A methionine stands out on the target, a Crp/Fnr family transcriptional regulator from Eubacteriales: both ends of a two-helix, 63-residue minibinder gather around it. All structures and binding effects here are computed, and only experiments could confirm them.

Target sequence: MGSIFAAMRRCQLFDGIPEEKYQNVLNCLHGEVRAIPKDTILLRIGDCQKRPGVVMSGTLRISLYSEDGNLLTIDRLSRGRVFGETLVCSMSQDSPIQIDALNDTEVLYLDFDPLLLQQENGCPYRMRVTANLLQEMGRGALFLNQKMRILAQNRLRNRIKVYLQGLPVAFNGEIRLEMGRGEMADYLCVDRSALSRELGRMQKEGILTYQGQVIQILDSKFLTA

Starting binder: MKIKKLKYFLKKFLKLYKKALKLINKILDGEEDNKEFDKEEREIFKKFFKVSFKYYKFIFKNL

The predicted pose of the binder on its target:
């Protein structure tokens, strides 16, 4: 119970809902916790997702086959992240993505279908959850738009360039990343070691320096078109 | 060509997204959290979710 509520606090689906009401929301949405062993595939490409889920613990991987037939990791979902919502809400029966567990994972499945608007129990937070879901879908749409722009670049350095161009740059040329190196590598669809080697090369060439999640741009021409 | 189609799908998604979000926020501002959607409201969400899936399918097919 306490661990479920901790994950719900991290999940934007429940933003604006008092924690003392979490159990009511879980009852209303028929919340079901399932343990998922490492390497289990929760959703195969072509499958139908019936219920959205929230990661309670562990890590899920989102992947797909590119046009070239290669399996690409496009996201990793940790505690509090939502999955399956677009398939369920659009009533789609043919998943374009695969979801699998990278480690032992717990998932909270929910019955939520705003298109059907079930009236069985009159859930008092249905509209709040729906608004929060729409916000998550908006962020997801922009995330994928940017990823597609990045992956249109054939060379890693250009992927890094496009990514950094989308971030705020301080007056002194400083950029603060909101993700770690592993997450950045996943976002750019490259090996962590390859990303680190390229950043090292760029640093040696005087284009940038980096320390932790802070990048300092040294050659201002790098970020211009 | 892919970038033109990407812009088209994103524009279509955002148009319906703004409609759906504006509708739900107006209901929430009126403290009608348990309100049932009427037929017109349901059509807005139905269109939004279908366009959302087409948008994601386009992206996933072209990655």

That methionine, Met148, lies in a helical stretch of the target that also presents Met127, Leu134 and Ala141. Each mutant is made from the running best, initially the starting binder, and compared with it.

## Mutant 1

Q: What does N34G do in the binder's loop?

A: Predicted binding is reduced, and the edit is dropped. Asn34 only grazes the target's Cys123, Pro124 and Tyr125, and glycine makes no lasting contact. With so little contact lost, the cost may come from a more flexible loop.

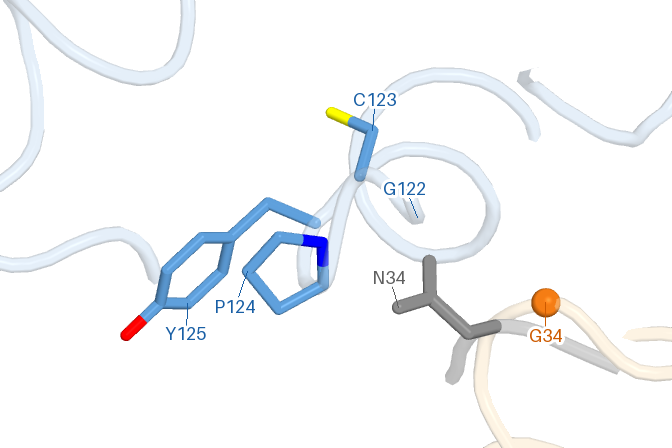
N34G near target Cys123, Pro124 and Tyr125, with the old side chain gray, the new one orange and target residues blue. Throughout, dashed lines are the polar contacts of just the one model drawn; the text goes by what most predictions agree on, which may be fewer bonds.

## Mutant 2

Q: How do Y17T in helix 1 and F53N in helix 2 fare together?

A: The pair comes out far behind in the prediction and is discarded. Binder Tyr17 lies against target Leu134, Gln135 and Gly138, whereas threonine just brushes Leu134. Binder Phe53 covers target Ser90 and Ser92, but asparagine keeps only Ser90. Replacing rings with small polar groups probably leaves surface uncovered, though neither edit can be blamed alone.

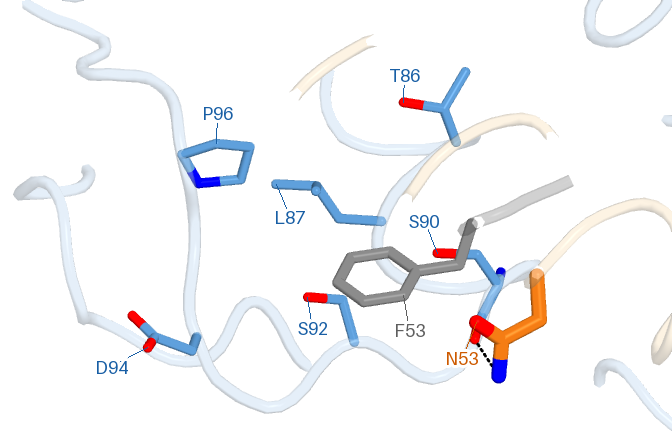
F53N with target Thr86, Leu87, Ser90, Ser92 and Pro96.

## Mutant 3

Q: What follows from pairing Y17H with the loop edit E36L?

A: The modelled interface improves, making this the running best. Binder His17 gives up target Gln135 but stays against Leu134 and Gly138, adding a hydrogen bond to the Leu134 backbone. Binder Glu36 hardly reaches target Gln119, while Leu36 rests on Gln118. Histidine's compact, hydrogen-bonding ring may suit the helix surface, but this mutant does not separate the edits.

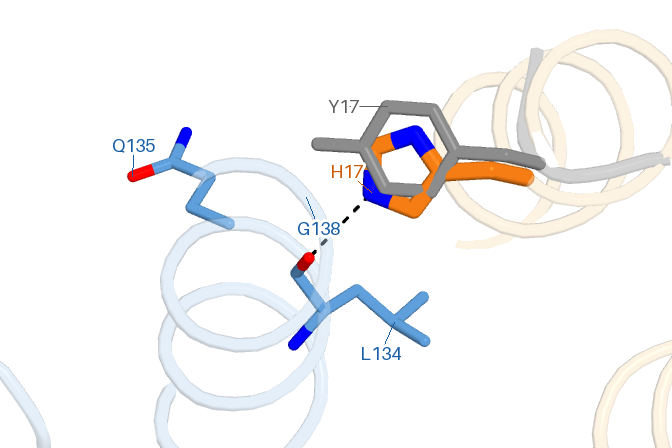
Y17H with target Leu134, Gln135 and Gly138.

## Mutant 4

Q: What happens with D33P in the loop and F49H in helix 2?

A: The mutant underperforms badly in silico and is set aside. Binder Asp33 hydrogen-bonds to the backbone of target Tyr125; proline loses that bond and merely skims Met127. Binder Phe49 touches target Cys89, Ser90, Pro114 and Met137. Histidine gains Leu115 and a bond to the Pro114 backbone but loses Ser90 and Met137. The missing loop anchor, added polarity in a largely nonpolar patch, or both could be responsible.

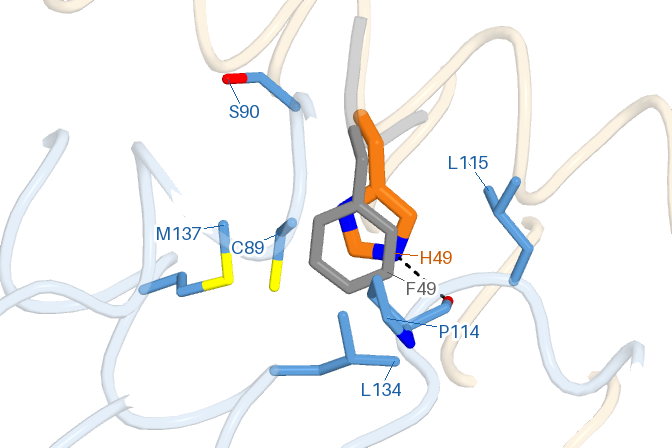
F49H with target Cys89, Ser90, Pro114, Leu115 and Met137.

## Mutant 5

Q: What is the effect of L10Y in helix 1?

A: It is computed to be favorable and joins Y17H and E36L in the running best. Binder Tyr10 keeps leucine's contacts with target Leu142 and Asn145 and adds Ala141, suggesting that the broader ring covers this helix better. Elsewhere, binder Ala20 and Ile27 gain contacts, and Asp33 bonds to the backbone of target Arg128.

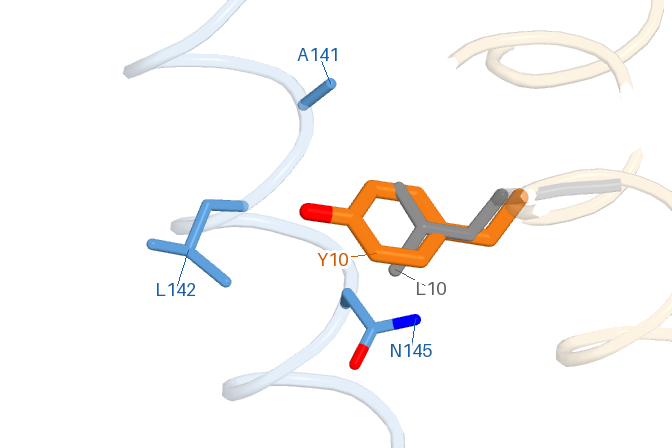
L10Y with target Ala141, Leu142 and Asn145.

## Mutant 6

Q: How does helix 2 respond to K57F with I59V?

A: Predicted binding is essentially unchanged, so neither edit is kept. Binder Lys57 has no stable partner, while phenylalanine reaches target Pro96. Binder Val59, like isoleucine, sits against target Leu144 and Met148. The new contact may be worth little, or be offset by losses such as binder Asp33's bond to target Met127.

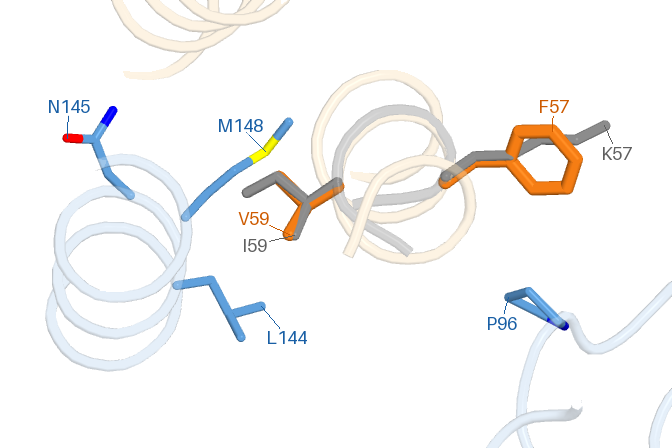
I59V and K57F with target Pro96, Leu144 and Met148.

## Mutant 7

Q: What does adding a hydroxyl through F60Y do in helix 2?

A: The mutant comes out about level in the prediction, and the binder keeps Phe60. Either ring nestles among target Leu64, Ile74, Pro96, Ile97 and Leu144. The ring apparently does the work in this hydrophobic patch, with the hydroxyl simply tolerated.

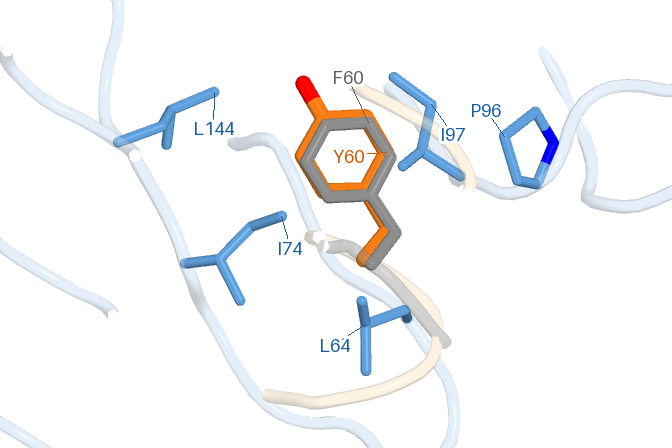
F60Y with target Leu64, Ile74, Pro96, Ile97 and Leu144.

## Mutant 8

Q: How does L21M in helix 1 compare with the running best?

A: It performs about equally in silico and is not adopted. Leucine and methionine both lean on target Leu134 and Gln135, so these similarly sized nonpolar side chains seem interchangeable here.

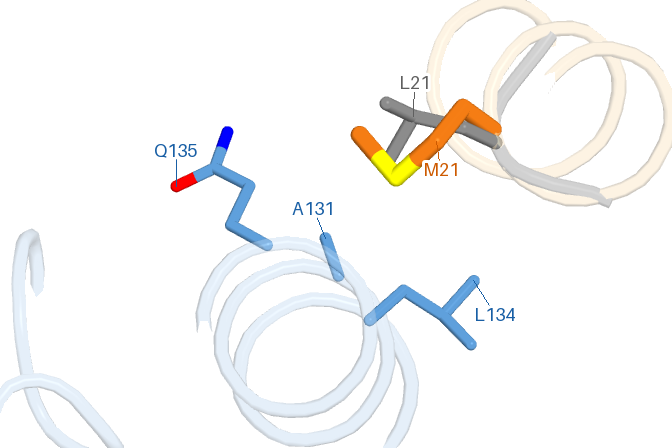
L21M with target Ala131, Leu134 and Gln135.

## Mutant 9

Q: What comes of shortening a helix 1 side chain with I24V?

A: The modelled interface is about as good as before, and binder Ile24 stays. Valine loses target Thr130 but retains Met127 and Ala131, which suggests that reaching Thr130 matters little.

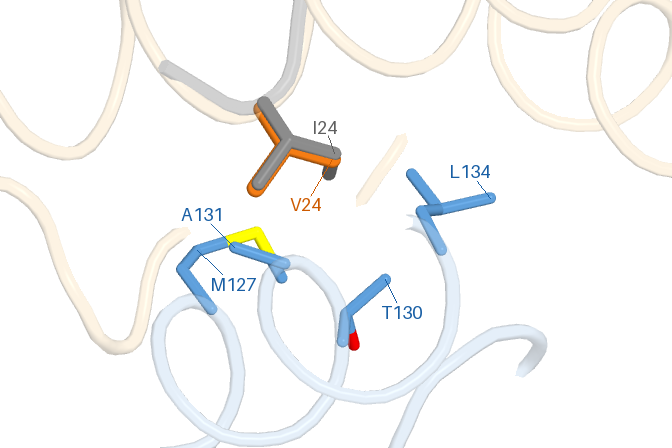
I24V with target Met127, Thr130 and Ala131.

## Mutant 10

Q: What if helix 1 takes two tyrosines, I24Y and L28Y?

A: The combination is computed to be unfavorable and is dropped. Binder Tyr24 keeps target Met127 and Ala131 and loses Thr130, as valine does. Binder Tyr28 retains leucine's contacts with target Met127 and Arg128 and adds a hydrogen bond to Arg128. However, binder Asp33 loses its bonds to the backbone of both those residues, so one or both bulky rings may displace the loop.

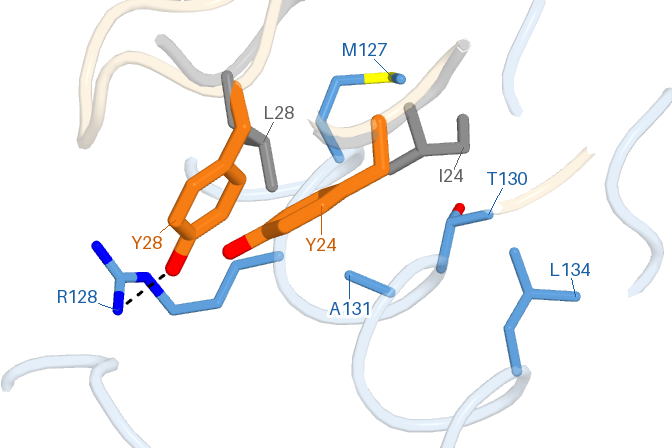
I24Y and L28Y with target Met127, Arg128, Thr130 and Ala131.

## Mutant 11

Q: Where do L28D in helix 1 and I59Y in helix 2 leave the design?

A: The modelled interface deteriorates sharply, and the running best stands. Binder Asp28 abandons leucine's hold on target Met127 and Arg128, while Tyr59 still meets target Leu144 and Met148. Binder Asp33 lets go of target Tyr125, and a new salt bridge from binder Glu31 to target Lys21 does not rescue the design. A short, charged side chain probably suits the Met127 surface poorly, though tyrosine's bulk may also contribute.

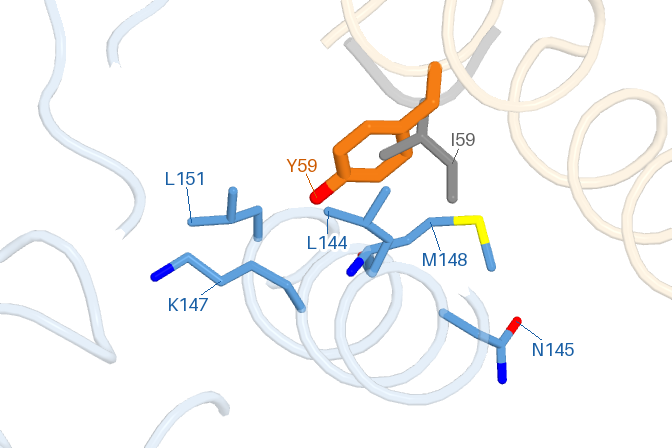
I59Y with target Leu144, Lys147, Met148 and Leu151.

## Mutant 12

Q: What results from A20F in helix 1 plus F37T in the loop?

A: Predicted binding is greatly reduced, and both edits are rejected. Binder Phe20 reaches only target Leu134, as alanine already does. Binder Phe37 presses on target Met127, but threonine has no persistent contact. Binder Ile27 also leaves Met127, and Asp33 loses target Tyr125. The nonpolar cluster around Met127 seems to loosen despite new polar contacts from binder Glu41, and either edit could be involved.

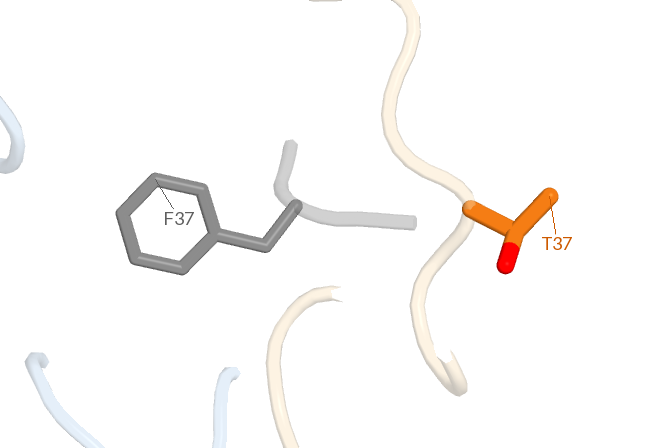
F37T, with the old binder laid onto the new pose and no target residue near enough to draw.

## Mutant 13

Q: What does the polar edit L6N do early in helix 1?

A: It is computed to be roughly neutral, so the binder retains Leu6. Leucine rests against target Asn145 and Met148; asparagine keeps Met148 and hydrogen-bonds to Asn145. The bond plausibly makes up for the lost nonpolar contact.

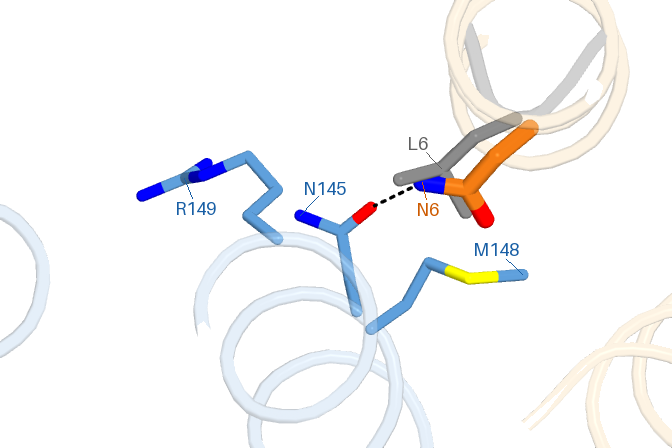
L6N with target Asn145, Met148 and Arg149.

## Mutant 14

Q: How does the loop take L36I, a change in branching?

A: Predicted binding is about the same, and binder Leu36 remains. Leucine touches target Gln118 and Gln119, whereas isoleucine holds neither. These contacts thus appear dispensable, hinting that Y17H matters more than E36L in mutant 3.

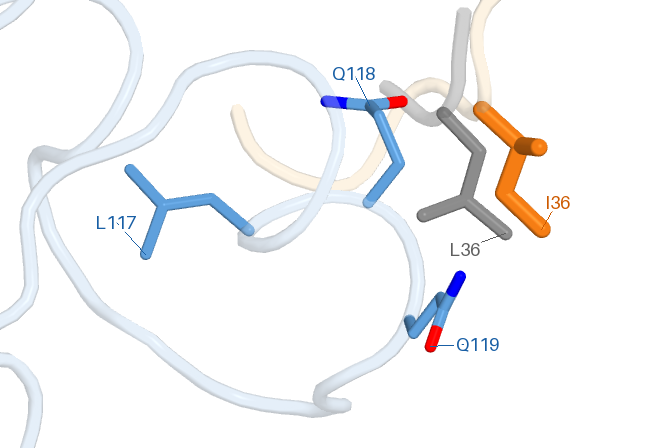
L36I with target Leu117, Gln118 and Gln119.

## Mutant 15

Q: What does a longer, flexible side chain do in I24M?

A: It roughly ties with the running best in silico and is not carried forward. Binder Met24 keeps target Met127, Thr130 and Ala131 and extends to Leu134, but binder His17 stops resting against Leu134. The gain and loss may cancel.

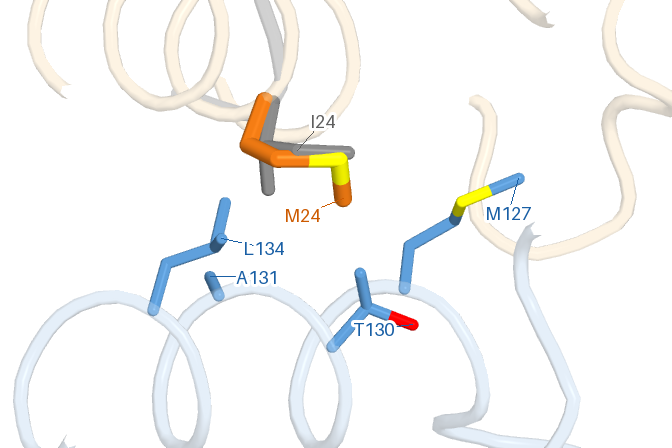
I24M with target Met127, Thr130, Ala131 and Leu134.

## Mutant 16

Q: How does Y55K in helix 2 fare?

A: It comes out far behind in the prediction and is discarded. Binder Tyr55 lies on target Ala141 and hydrogen-bonds to the backbone of Ala141 and Asn145, while lysine scarcely reaches Ala141. Binder Leu6, Tyr56 and Phe58 lose contacts too. This lone edit suggests that a rigid ring and well-placed hydroxyl steady the area in a way flexible lysine cannot.

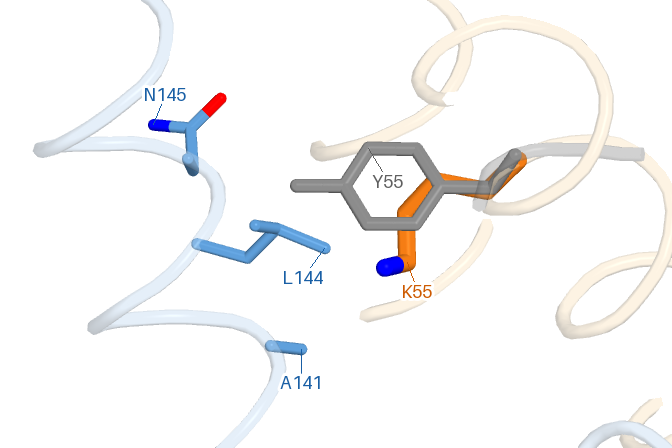
Y55K with target Ala141, Leu144 and Asn145.

## What the predictions favor

The overall best is mutant 5, carrying L10Y, Y17H and E36L. It far outperforms the starting binder in silico, and its interface is predicted with confidence.

Final binder: MKIKKLKYFYKKFLKLHKKALKLINKILDGEEDNKLFDKEEREIFKKFFKVSFKYYKFIFKNL

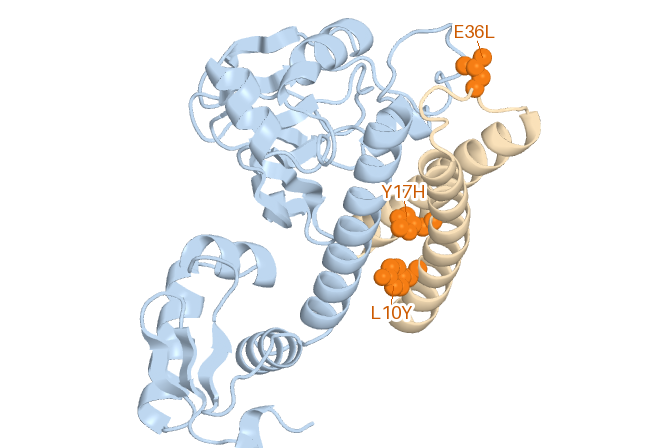
The final complex, with the target pale blue, the binder pale orange and the side chains changed by L10Y, Y17H and E36L as orange spheres.

Along the target helix from Leu134 to Asn145, the predictions favor rings on the binder. Tyr10 and the backbone-bonding Tyr55 have the clearest support, while His17 is supported as part of a pair. Binder Phe49 and Phe53 cover the patch around target Ser90, and position 60 accepts phenylalanine or tyrosine. Beside target Met148, binder position 6 takes leucine or asparagine.

Around target Met127, the predictions favor a nonpolar cluster including binder Leu28 and Phe37, with Asp33 bonding to the target backbone and asparagine rather than glycine at 34. Binder position 24 accepts isoleucine, valine or methionine, and nearby 21 accepts leucine or methionine.

The modelled results argue against lysine at binder position 55. Less directly, since the edits come in pairs, they also argue against crowding 24 and 28 with rings, placing proline at 33 or aspartate at 28, putting threonine at 17, and making 37, 49 or 53 polar.